Substitutions in a nanobody designed against a bacterial PTS EIIA type-4 domain-containing protein

Target sequence: MTGIVICHKSLAFDLIETASTILGHKEDLHGFSNEKITTEEAVTQIKSLIKTIGDPENVVFMVDLQGGNCWTIAKILTRSHSGYFVLSGVNLPMIFSFLTKKNQLSALDLIHTIEKDAHRGILLEP

Starting nanobody, numbered sequentially along the chain: QVQLVESGGGLVQPGRSLRLSCAASGYSISFFTMAWYRQAPGKQRELVASISTSGSTDYADSVKGRFTISRDNGKNTVYLQMNSLKPEDTAVYYCNVINFRYWGQGTQVTVSS

A model of the two together, with the target as the first chain:
């Protein structure tokens, strides 16, 4: 499974850097910023990256905001390939789950697990 | 794997020119917006110049008129022509794929008397 984090500004890179500092790796995880780029150009560049990394059968896009531009870019990509998935509301628990479990689970089990773990990482206290 | 290798740095006197090269491997640059960044000691990395897939360019104000970014898709290489160099241009120069922020190892440029 390949993960692509698509966010506004530097957010994707800061999330990935934070996760890799804590976990010691960022294998199969890529960041993308929609800054100063059209939706059409962003889709083209992400398709080109996917081909460059070996045209993986399964990709999960982890985006900042449902309904935002990053989400729109990801949704366009999923229309062209049944093995591509979108998760919105990306957070550190989601990325940690991807990095720790991507080699343990099938593609379908992984995407459901990382969605669940993203929610489990949000707790109201006390 | 995507790799970017910068070259052409060196020590030069103020007012001289250098041409930096960025050789890409593992992918074709023709599909990506390419950029040059620089980082002086103790400072943050800053964007110097970018070039789109269609050839449109953008420059930081501090280098506008002195630096020219270009691409040769046939050689899979991006260039930075740096004219009228100043001591303030002293930095490690990095090329990257701007929206993905893949980085090379950098090439040192030192402008000093």
């Amino acid at each position: 499974m390949t993960g692509i984090v698509i966010c506004h500004k530097s957010l994707a890179f800061d999330l990935i850097e934070t996760a890799s500092t804590i976990l010691g790796h960022k294998e199969d995880l890529h960041g993308f910023s929609n800054e100063k780029i059209t939706t059409e150009e962003a889709v083209t560049q992400i398709k080109s990256l996917i081909k460059t990394i070996g045209d993986p059968e399964n990709v999960v896009f982890m985006v900042d905001l449902q309904g935002g531009n990053c989400w729109t870019i990801a949704k366009i990509l999923t229309r062209s390939h049944s093995g591509y998935f979108v998760l919105s509301g990306v957070n550190l628990p989601m990325i940690f789950s991807f990095l720790t479990k991507k080699n343990q689970l099938s593609a379908l089990d992984l995407i459901h697990t990382i969605e669940k773990d993203a929610h489990r990482g949000i707790l109201l206290e006390p | 794997q995507v790799q970017l290798v910068e070259s052409g740095g060196g020590l030069v006197q103020p007012g001289r020119s250098l041409r930096l090269s960025c050789a890409a491997s593992g992918y074709s640059i023709s599909f990506f917006t390419m950029a040059w960044y620089r980082q002086a000691p103790g400072k943050q990395r800053e964007l110097v110049a970018s070039i789109s897939t269609s050839g449109s360019t953008d420059y930081a104000d501090s280098v506008k008129g002195r630096f020219t970014i270009s691409r040769d898709n046939g050689k899979n290489t991006v260039y930075l022509q740096m004219n009228s160099l100043k001591p303030e241009d002293t930095a490690v120069y990095y090329c990257n794929v701007i929206n993905f922020r893949y980085w090379g190892q950098g090439t040192q440029v030192t402008v000093s008397s």

All structures and changes in binding described here were computed, not measured.

1. The first variant combined S52T in CDR2 with I98R in CDR3, and predicted affinity rose sharply. Neither original residue had made steady contact. The new threonine only grazed target E41, while R98 packed against target K36 despite their like charges, and the neighboring binder N99 gained contact with target I37. Added packing along this target loop may have outweighed the repulsion, although the two substitutions were not tested separately. This variant became the parent.

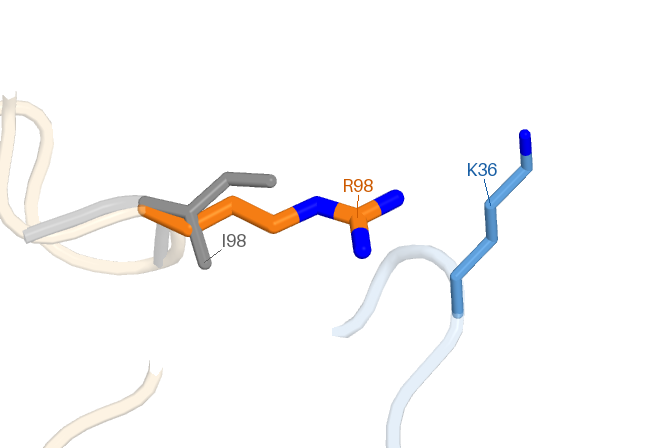
I98R beside target K36, with the old side chain in gray, the new one in orange and the target in blue. Only one of the repeated predictions is pictured each time, with dashes for its possible hydrogen bonds; a bond that most other predictions lack is treated as absent in the text.

2. D58W in CDR2 and F100W in CDR3 produced a large predicted loss. Binder D58 had only brushed target K36, but F100 had nestled among target F32, Q45, I46 and L49, a largely nonpolar site between a strand and a helix. The variant had no reliable bound structure. The larger tryptophan may not have fitted where phenylalanine did, and the parent was kept.

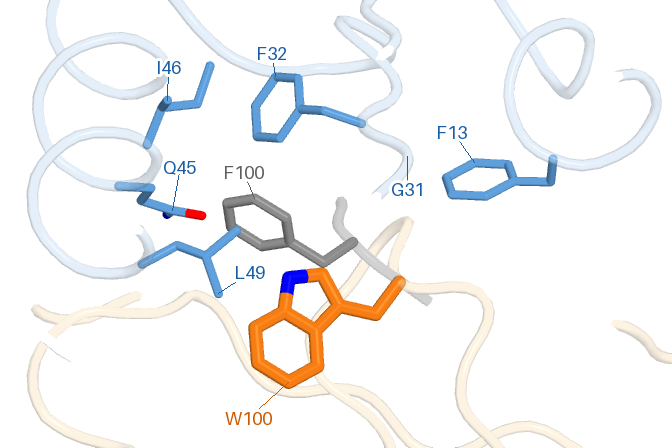
F100W laid onto the parent's pose, with target F13, G31, F32, Q45, I46 and L49.

3. With Y27V in CDR1 and N99R in CDR3, the nanobody was predicted to bind much worse. Binder Y27 had rested on target T52. N99 had packed against target F32 and I37, paired its backbone with that of S33, and hydrogen-bonded to the backbone of S33 and E35. A long, charged arginine probably could not replace a compact amide there, but no dependable complex was obtained to show this. Both substitutions were dropped.

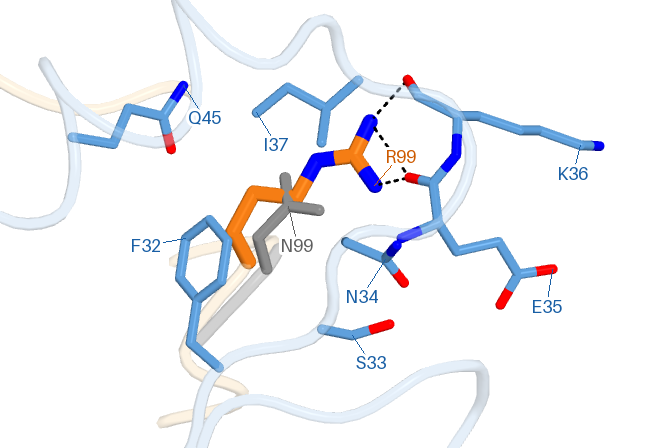
N99R near target F32 through I37 and Q45.

4. The CDR1 pair Y27K and F32D left predicted affinity about the same. Binder K27 hydrogen-bonded to target S48 and packed against L49 and T52, and binder F31 picked up target T44. However, D32 only skimmed target Q45, where the phenylalanine had covered Q45, S48 and L49, and binder Y102 lost its contacts with target H30 and L49. The gains and losses may have cancelled. The parent was retained.

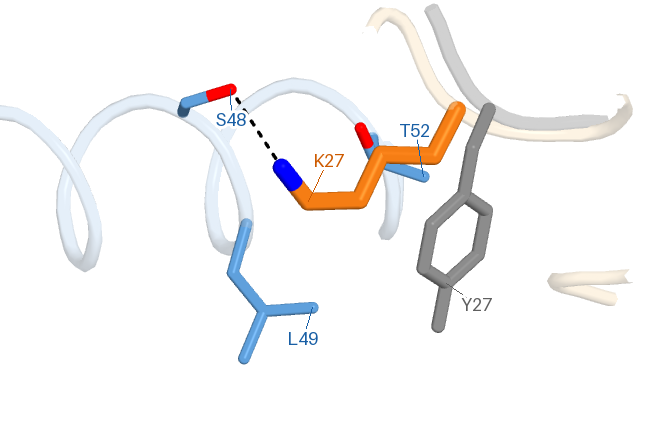
Y27K with target S48, L49 and T52.

5. G26V in CDR1 together with Y102R in CDR3 brought no appreciable predicted change. Valine, like glycine, made only glancing contact with target T52. Arginine preserved the tyrosine's hydrogen bond to target H30 but gave up its packing against L49, suggesting that an aromatic ring was not essential at binder position 102. Neither substitution was carried forward.

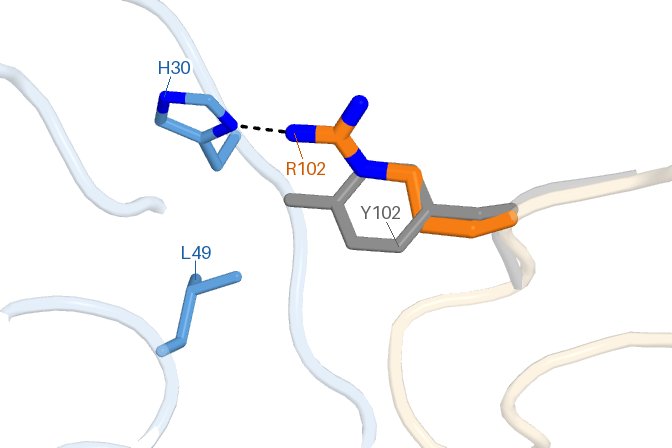
Y102R with target H30 and L49.

6. A variant carrying F31Y, N99I and F100Y was expected to be a far weaker binder, and it could not be placed on the target with confidence. In the parent, binder F31 lay against target S48. Isoleucine at 99 removed an amide able to bond to the target backbone, while tyrosine at 100 added a hydroxyl to a ring in mostly nonpolar surroundings. Either could have been costly, and the variant was discarded.

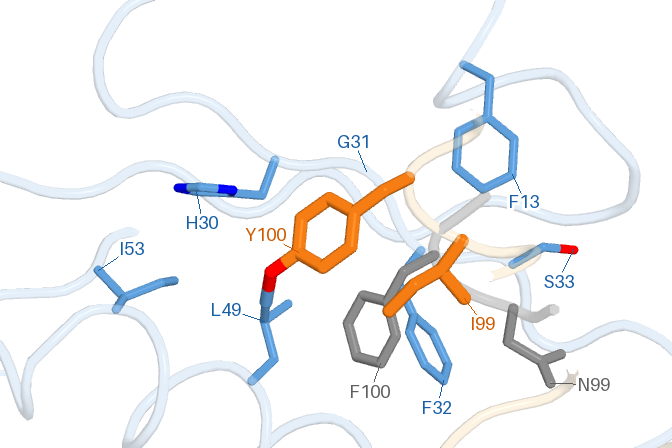
N99I and F100Y with target F13, H30 through S33, L49 and I53.

7. I29S and S30N, both in CDR1, gave a predicted gain. Neither position touched the target steadily before or after, and binder F31 actually lost its packing against target S48. The contacts therefore did not explain the result, although an effect on the loop's shape was possible. This variant became the parent.

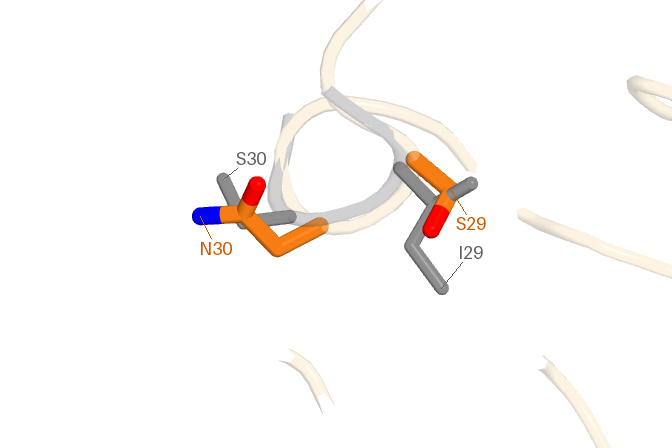
I29S and S30N, with no target residue close enough to be drawn.

8. Predicted affinity fell with G26F and R101H. Even phenylalanine at binder position 26 scarcely reached target T52. In CDR3, R101 had packed against target S10 and F13, hydrogen-bonded to S10 and formed a salt bridge with E35, whereas histidine retained only the packing on F13. The shorter, mostly uncharged side chain was thus the likelier cause, and the parent stood.

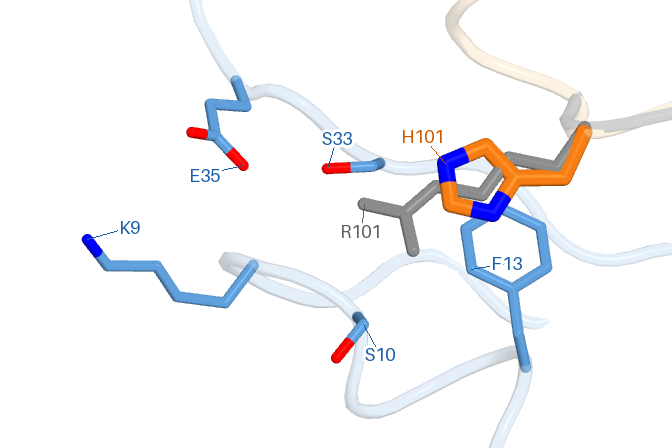
R101H with target K9, S10, F13, S33 and E35.

9. The variant with F32V and R101S scored far below the parent in predicted binding. Binder F32 had spread over the target helix at Q45, S48 and L49, and R101 had reached target S10, F13 and E35. No credible complex emerged, perhaps because shrinking both side chains removed support from two regions at once. The substitutions were not kept.

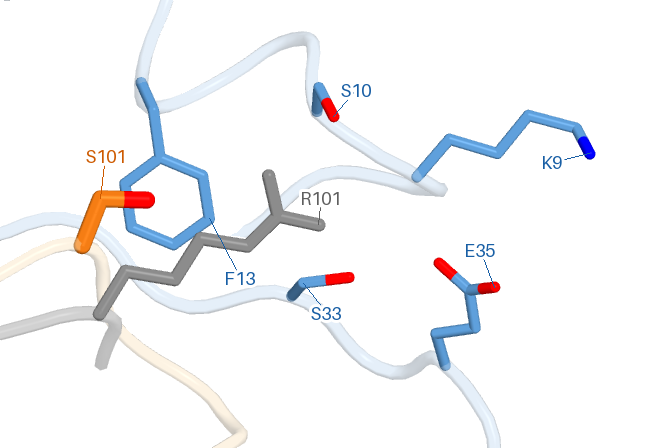
R101S laid onto the parent's pose, with target K9, S10, F13, S33 and E35.

10. G26S, N99W and Y102I together caused a steep predicted loss, and the binding geometry became uncertain. Binder G26 had contributed little contact. Tryptophan was a bulky replacement for N99 against the backbone of target S33 and E35, and an isoleucine side chain could not reproduce the hydrogen bond from binder Y102 to target H30. Lost polar contacts offered a plausible explanation. The parent was unchanged.

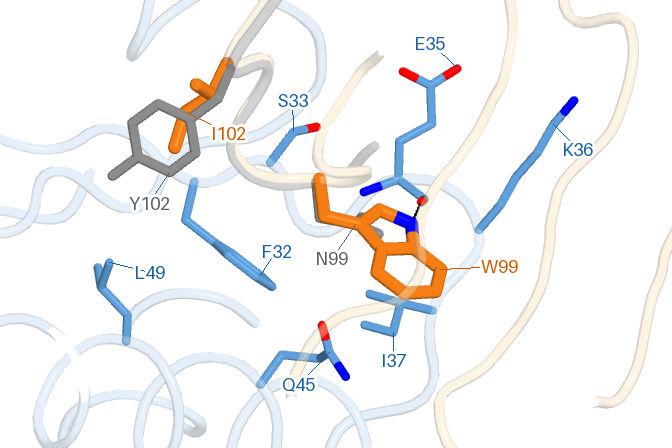
N99W and Y102I with target F32, S33, E35, K36, I37, Q45 and L49.

11. With Y27W and F31L in CDR1 and T57A in CDR2, the nanobody was predicted to bind better. In this parent, Y27 had only brushed target T52, and F31 had only brushed target Q45 and S48. Now W27 packed against T52 and L31 against S48, while binder position 57 still made no steady contact. A closer fit of CDR1 to the helix probably helped, though no substitution could be credited alone. All three entered the new parent.

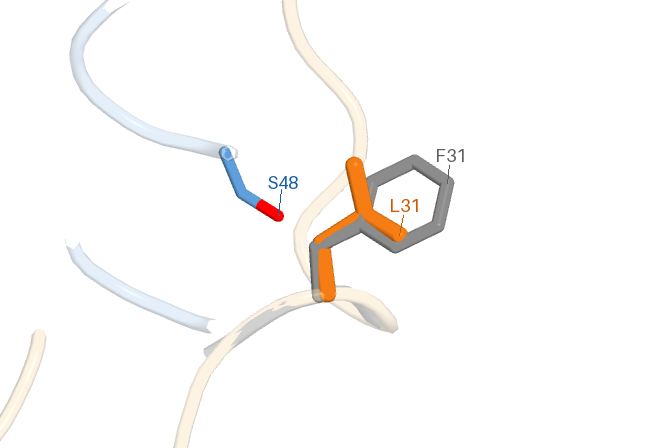
F31L beside target S48.

12. L31T, F100Y and Y102K lowered predicted affinity greatly. Binder T31 exchanged packing against target S48 for a hydrogen bond. Y100 hydrogen-bonded to target H30 and packed against H30 and L49, but lost the phenylalanine's contacts with target F32, Q45 and I46. Binder K102 found no steady partner. The new hydrogen bonds apparently did not repay the lost interactions, and the variant was set aside.

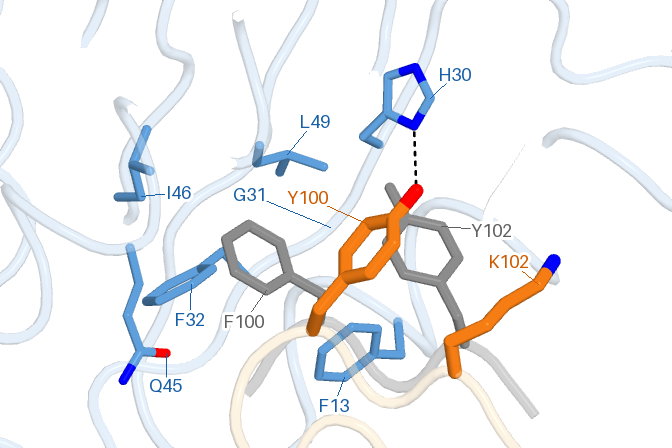
F100Y and Y102K with target F13, H30, G31, F32, Q45, I46 and L49.

13. The CDR3 pair R101L and Y102W was expected to make a much weaker binder. Leucine had no polar group to replace the bond from binder R101 to target S10, and tryptophan changed the size and donor position of the ring that had met target H30 and L49. Without a trustworthy bound model, these explanations remained tentative. The parent was kept.

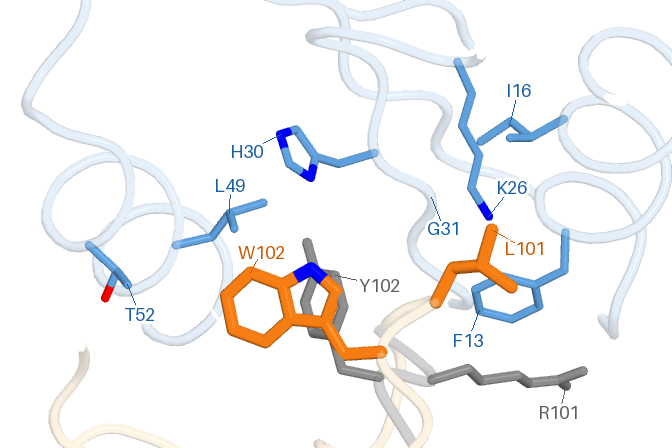
R101L and Y102W with target F13, I16, K26, H30, G31, L49 and T52.

14. Combining D58Y with F100N led to a large predicted loss and no well-defined complex. Binder D58 had no steady contact in this parent, so the likelier cause lay at position 100. A small, polar asparagine would be a poor substitute for the ring among target F32, Q45, I46 and L49. Neither change was adopted.

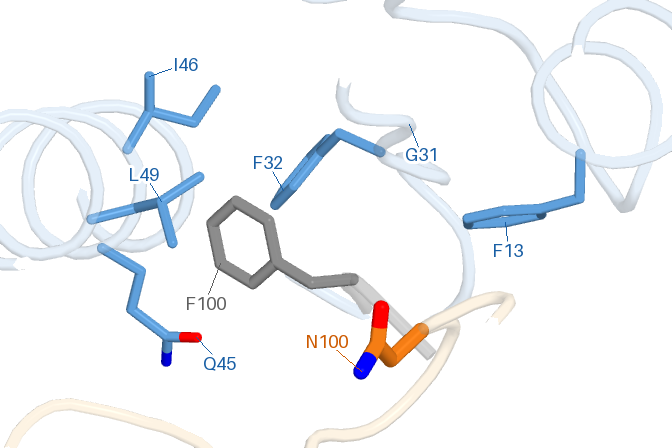
F100N laid onto the parent's pose, with target F13, G31, F32, Q45, I46 and L49.

15. Predicted affinity dropped sharply with F32H, R101V and Y102E, and the nanobody shifted on the target. Binder H32 kept target S48 and hydrogen-bonded to T52 but left Q45 and L49. V101 lost target S10, packing instead against A12, F13 and G31 and pairing with the G31 backbone. E102 still bonded to target H30 and packed against it rather than L49. Elsewhere, binder W27 reached target L49 and binder W103 reached target F13, while L31 lost target S48 and R98 traded packing on target K36 for a bond to its backbone. The new contacts seemingly compensated poorly for the old arrangement, and the parent remained.

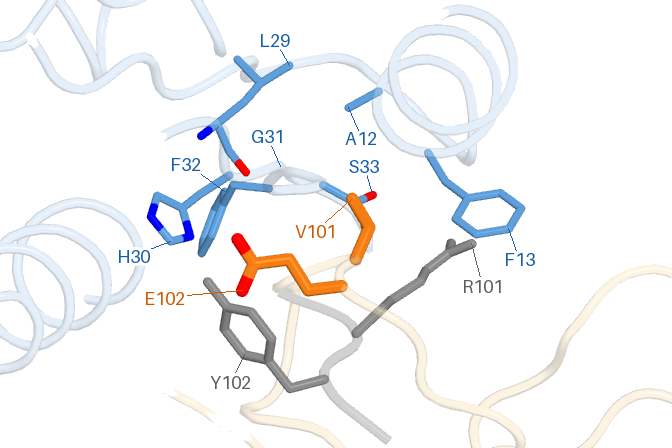
R101V and Y102E with target A12, F13 and L29 through S33.

16. The chemically conservative pair F100W and R101K was predicted to bind far worse. Binder W100 lay against target L49, T52 and I53, away from F32, Q45 and I46. K101 kept target F13 but lost S10, and binder Y102 lost target H30 and L49. The larger ring may have displaced its neighbor, while lysine lacked arginine's broad hydrogen-bonding group. The variant was not retained.

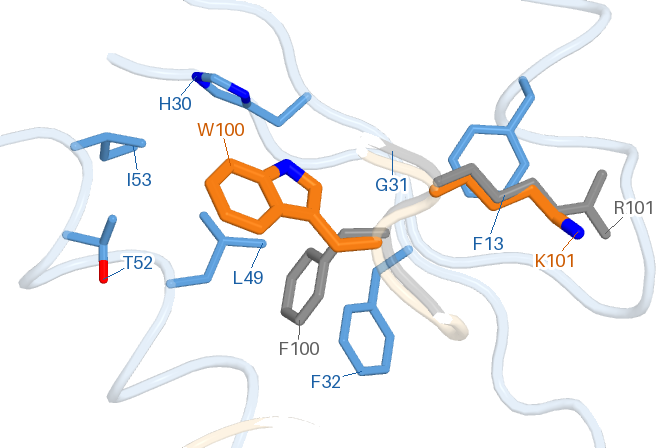
F100W and R101K with target F13, H30, G31, F32, L49, T52 and I53.

The best design was variant 11, carrying Y27W, I29S, S30N, F31L, S52T, T57A and I98R. It had a confidently modelled interface and was predicted to bind far better than the starting nanobody.

Final sequence: QVQLVESGGGLVQPGRSLRLSCAASGWSSNLFTMAWYRQAPGKQRELVASITTSGSADYADSVKGRFTISRDNGKNTVYLQMNSLKPEDTAVYYCNVRNFRYWGQGTQVTVSS

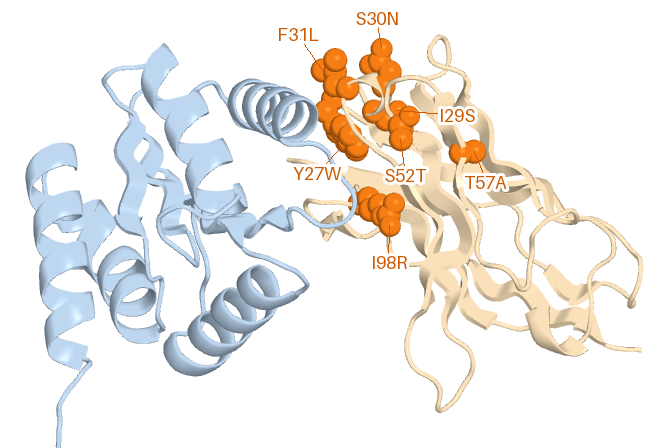
The final complex, with the target in pale blue, the binder in pale orange and side chains that differ from the start as orange spheres.

For this target, the predictions favor an interface centered on CDR3: asparagine at binder position 99 for the backbone of target S33 and E35, phenylalanine at 100 for target F32, Q45, I46 and L49, and arginine at 101 for target S10 and F13. Every variant replacing one of these was predicted to bind worse, though each also carried other substitutions. Position 102 appears to suit a side chain that bonds to target H30, such as tyrosine or arginine, although that bond alone did not guarantee good predicted binding.

Around this core, the predictions favor W27, L31 and F32 of the binder packed along the target helix from Q45 to T52, and R98 against target K36. In the final model, binder T33 and T53 also hydrogen-bonded to target Q45 and E41, respectively. The changes to avoid, by these predictions, are long or bulky side chains or loss of the amide at 99, a larger or more polar residue at 100, and loss of the arginine at 101, even to lysine.